# Editing a nanobody against proteasome subunit alpha

The target was proteasome subunit alpha from Armatimonadota.

Target sequence: MITPYDWQEGIGNRAQYIEGKLTQGSPVIAVSLDSGILIYTRRRQSRKIFEVYDRLAFSAVGQQSDVEALRSAAVEFAHQEGFNRSEQDVTIQRLVTALSGPVKKAFSDFSAAPLVSRSLFTEVNESPDTDQFYVLDYDGDYAVSHFSAVVAGTHEQAEAAVTQLQDFDRTLDAAAASEKLRELWKTATEGSDEESKLGDLIEEAMHVDRSTAKENRFRLLEFKS

Starting nanobody, numbered sequentially along the chain: QVQLVESGGGPVEAGGSLRLSCAASGRTSRIYTMAWFRQAPGKEREFLSVLLIALNFISIADSVKGRFTMSRDPAKITVYLQMNGLKPEDTAVYYCAASSRILLEEYPEAGEYDDWGQGTQVTVSS

All structures and binding outcomes described here came from computation rather than experiment.

## The CDR2 loop

The first step, S59R in the binder's CDR2, ranked far worse than the starting sequence. S59 had only grazed target K105, and with arginine the model could not place the nanobody with confidence. A long, positive side chain beside a lysine may have been unfavorable, but there was no reliable structure to confirm this.

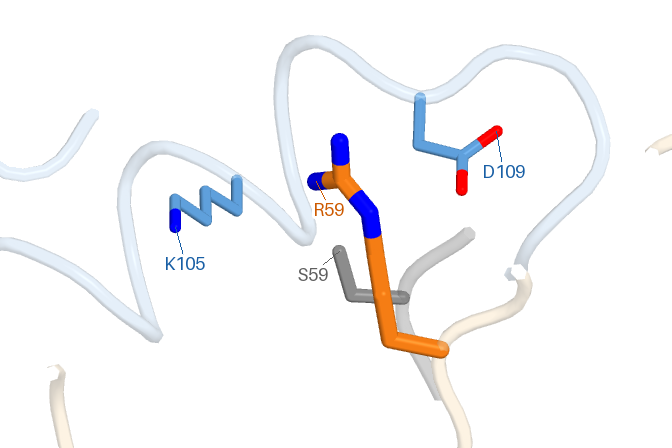
S59R beside target K105 and D109, with the old side chain in gray, the new one in orange and target residues in blue. Dashes in these pictures mark polar contacts in a single prediction; some don't hold up in repeat predictions, and the text doesn't count them.

With A54L, the nanobody was expected to be a far stronger binder, and this variant became the parent sequence. Alanine had rested only on target A73, whereas leucine also reached S72 and E76 on the same helix. The neighboring binder residue L55 gained a contact with target P102. The larger hydrophobic side chain probably covered surface that a methyl group had left open.

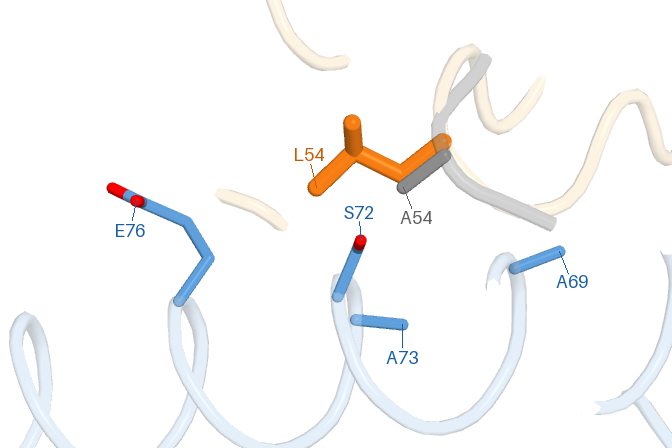
A54L with target A69, S72, A73 and E76.

Combining L54I with R101P in CDR3 gave a variant that ranked far worse than the parent sequence. Isoleucine touched the same three target residues as leucine. R101 had brushed target Q80 and N84, proline brushed only Q80, and the backbone hydrogen bond from binder S100 to Q80 disappeared. Proline may have constrained the loop, or the β-branched isoleucine may have fitted less well; the step did not separate the two.

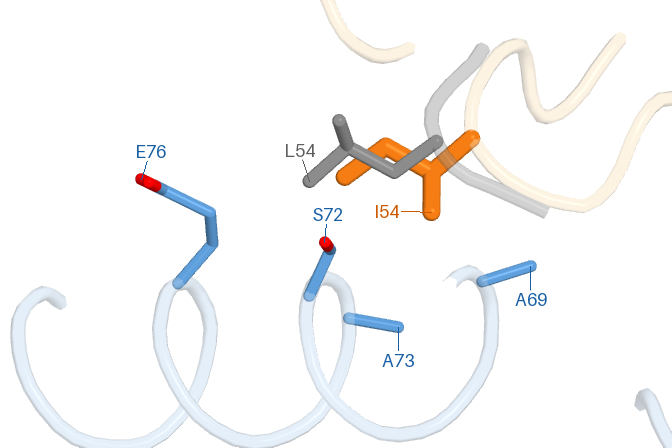
L54I with target A69, S72, A73 and E76.

## Hydrophobic residues of CDR3 and CDR2

I102M ranked about level with the parent sequence and was not carried forward. Like isoleucine, methionine lay against target A73, E76 and F77, and the backbone hydrogen bond to Q80 persisted. This CDR3 position appeared to accept either shape of a similarly sized nonpolar side chain.

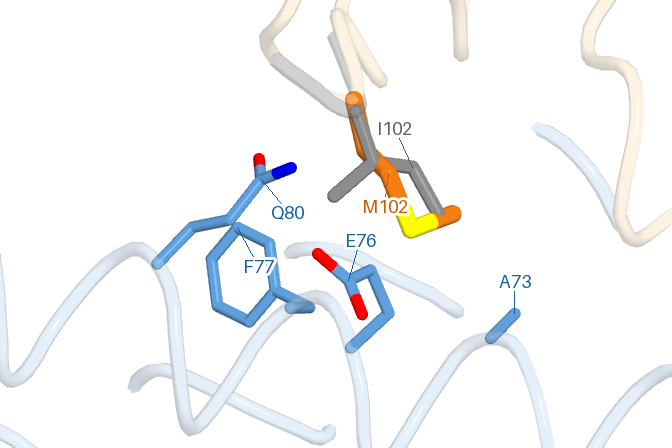
I102M with target A73, E76, F77 and Q80.

L104D, also in CDR3, underperformed by a wide margin in silico. Leucine had occupied a hydrophobic patch formed by target F77, A98, L99 and P102. Aspartate instead made a salt bridge with target K105, and the nanobody shifted. Binder S29 gained hydrogen bonds to target N84, binder Y32 moved from E76 to F77, and binder L54 left S72. The new polar contacts evidently did not compensate for leaving the patch, where a carboxylate would be costly to bury.

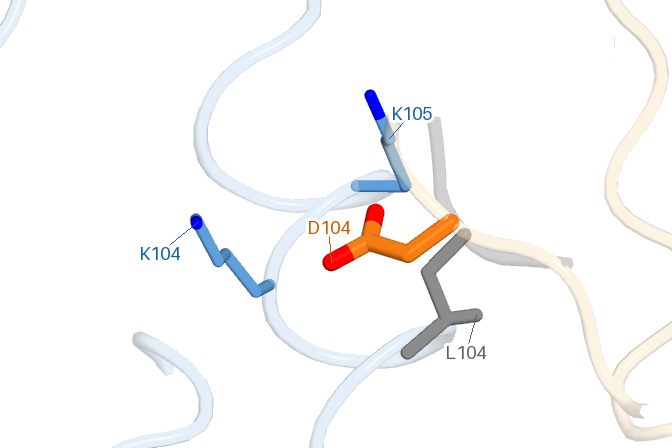
L104D with target K104 and K105, the old binder superimposed on the new pose.

The CDR2 edit F57D made the nanobody much less likely to bind, by the model. The phenyl ring had covered target P102, K105 and A106; aspartate touched the first two but formed no salt bridge with the lysine. Binder Y32 also lost its contacts with target E76, and binder L54 its contact with S72. This surface seemed to favor nonpolar packing over an opposite charge.

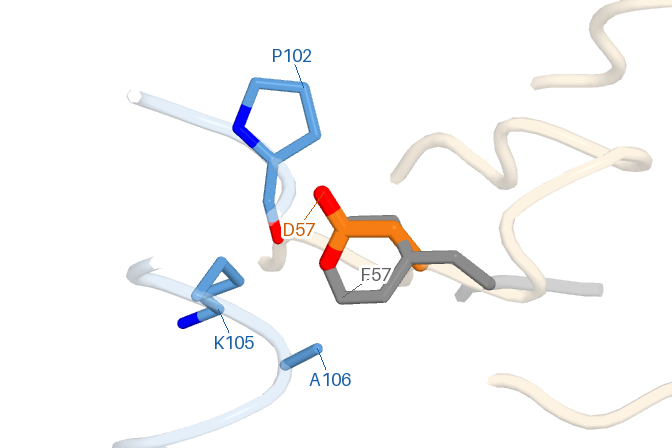
F57D with target P102, K105 and A106.

I53P ranked worse than the parent sequence. Neither residue made a persistent contact with the target, so the contacts did not explain the result. Proline restricts the backbone and may have disturbed how CDR2 presented the neighboring leucines.

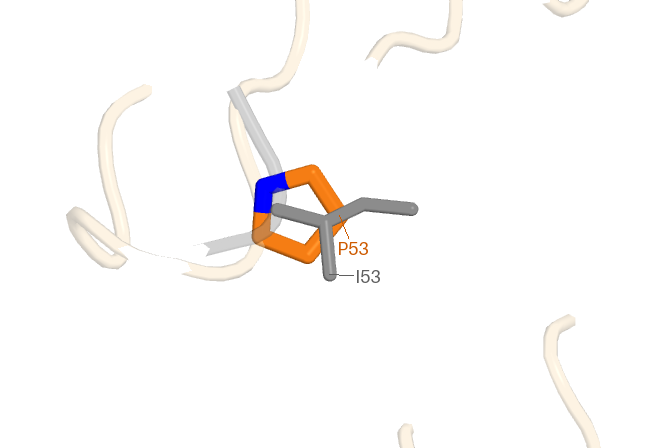
I53P, with no target residue near enough to be drawn.

The next step paired L55G in CDR2 with Y107L in CDR3, and the variant was expected to be a much weaker binder. L55 had bridged target A69, L70, A73 and P102, while Y107 had only skimmed target K105. No reliable binding arrangement emerged afterward. Removing the leucine side chain was a plausible cause, although neither edit was tested alone.

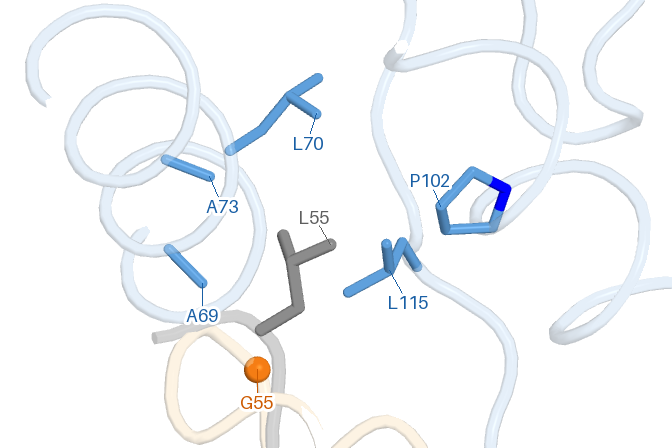
L55G with target A69, L70, A73, P102 and L115, the variant superimposed on the earlier design's pose.

## Along the target helix from A69 to N84

Y32K in CDR1 and R101E in CDR3 together outperformed the parent sequence in silico, and both were carried forward alongside A54L. Lysine stayed against target E76 but lacked the tyrosine's hydrogen bond to it and formed no salt bridge. Where arginine had made only glancing contact, glutamate rested on target Q80 and hydrogen-bonded to N84, although binder S100 lost its backbone bond to Q80. A carboxylate is a good acceptor for an asparagine amide, which may have helped, but the gain could not be assigned to either edit.

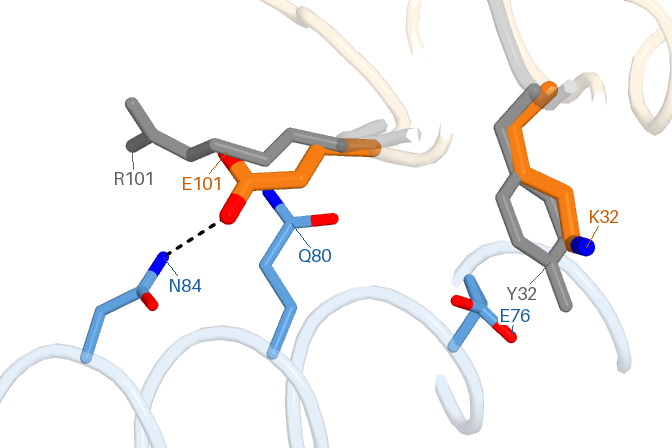
Y32K and R101E with target E76, Q80 and N84.

Against this new parent sequence, L55T ranked far worse. Leucine had been in contact with target L70 and A73, and the threonine variant could not be confidently positioned. Threonine is shorter, β-branched and polar, and probably suited this nonpolar site poorly.

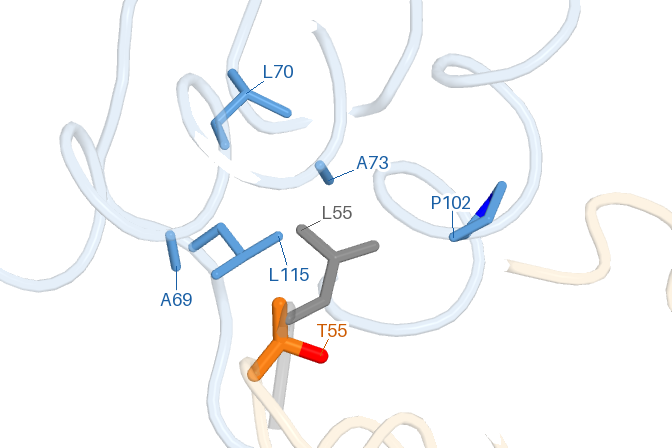
L55T with target A69, L70, A73, P102 and L115, the variant overlaid on the earlier design's pose.

L55I with F57W left the nanobody far less likely to bind, according to the model. Isoleucine touched target A69 in place of L70 and A73. Tryptophan retained the phenylalanine's contacts with target P102, K105 and A106 and added a hydrogen bond to the P102 backbone. Binder K32 gained a salt bridge with target E76, but binder L54 came away from S72 and A73. Although both edits preserved hydrophobic character, one or both apparently spoiled the fit of CDR2 against the helix.

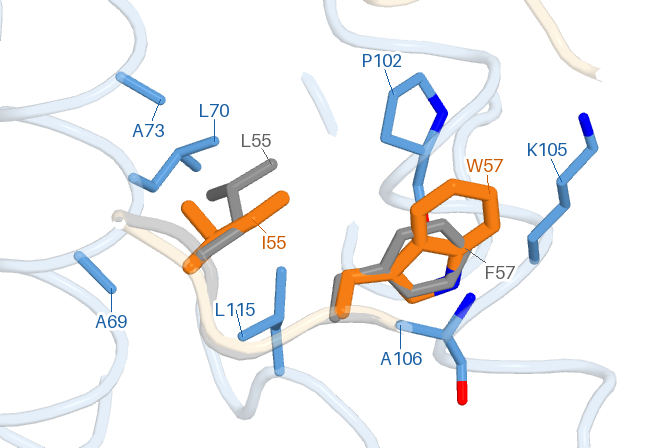
L55I and F57W with target A69, L70, A73, P102, K105, A106 and L115.

The combination of K32S and I102F also fell far short of the parent sequence in silico. K32 had leaned on target E76, and I102 had engaged A73, E76, F77 and Q80; the variant yielded no trustworthy complex. Since methionine had been tolerated at position 102, a rigid ring may have been too bulky there, though shortening residue 32 could also have contributed.

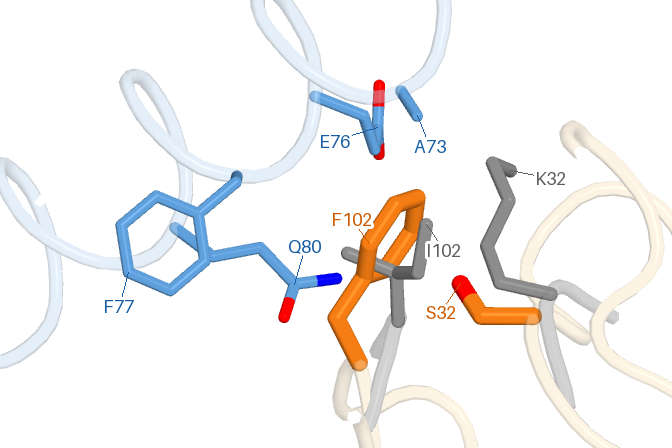
I102F and K32S with target A73, E76, F77 and Q80.

L54G was expected to give a far weaker binder. Leucine's contacts with target S72, A73 and E76 were replaced by a faint touch on A69. Glycine offers no side chain and makes a loop more flexible. Together with the earlier comparison to alanine, this suggested that position 54 needed enough bulk to cover the helix surface.

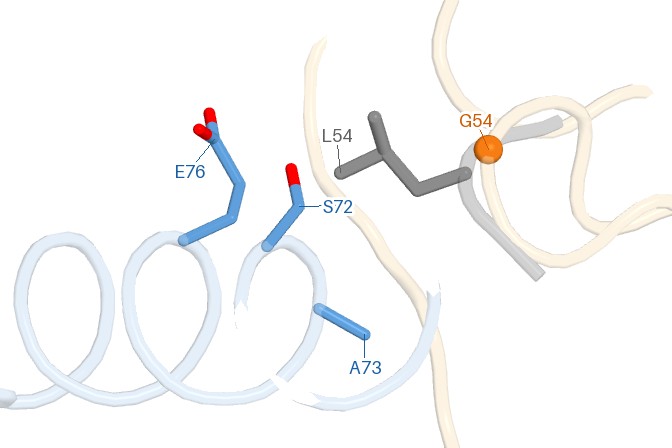
L54G with target S72, A73 and E76.

## CDR3 beside target P102 and K105

Y107W ranked better than the parent sequence and was kept. Tyrosine had scarcely reached target K105, whereas tryptophan lay against both P102 and K105. Nearby, binder E105 gained a salt bridge with target R94 and a contact with A98, while binder E106 lost its salt bridge with target K105. The broader indole ring probably covered the proline and the lysine's aliphatic stem more fully, and the rearranged neighbors may have contributed.

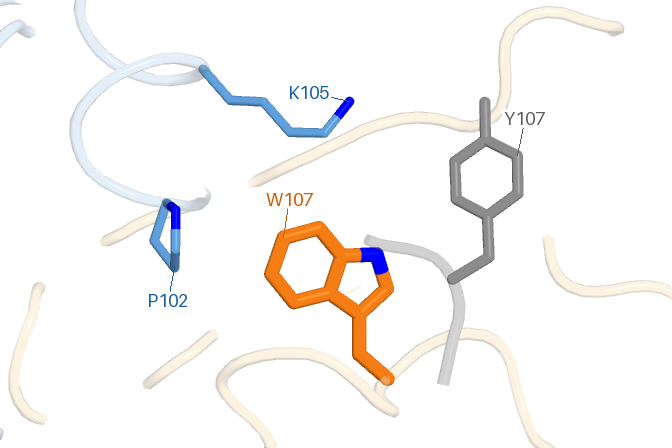
Y107W with target P102 and K105, the old binder superimposed on the new pose.

## The interface as a whole

The best design carried Y32K, A54L, R101E and Y107W. It was expected to be a far stronger binder than the starting nanobody, and its interface was predicted with confidence.

Final sequence: QVQLVESGGGPVEAGGSLRLSCAASGRTSRIKTMAWFRQAPGKEREFLSVLLILLNFISIADSVKGRFTMSRDPAKITVYLQMNGLKPEDTAVYYCAASSEILLEEWPEAGEYDDWGQGTQVTVSS

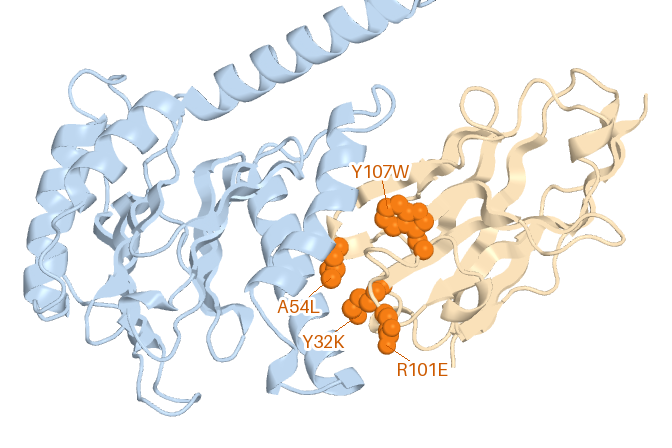
The final complex, with the target in pale blue, the binder in pale orange and side chains that differ from the start as orange spheres.

The predictions favored a binder that covered the target's helical face with closely fitting hydrophobic side chains. In CDR2, this meant leucine at 54 against target S72, A73 and E76, leucine at 55 against A69, L70 and A73, and phenylalanine at 57 over P102, K105 and A106. Binder L52 also touched P102 but was never varied. In CDR3, it meant isoleucine or methionine at 102, leucine at 104 on the patch around target F77 and L99, and tryptophan at 107. At the polar margin, binder K32 and E101 were favored as a pair, facing target E76, Q80 and N84, and binder E105 paired with target R94.

The predictions disfavored aspartate at binder positions 57 and 104, small residues at 54, threonine at 55, arginine at 59 and proline at 53. Isoleucine at 54 or 55, glycine at 55, tryptophan at 57, proline at 101 and phenylalanine at 102 were suspect, but appeared only in paired edits. New salt bridges or hydrogen bonds did not rescue variants that gave up the central hydrophobic packing.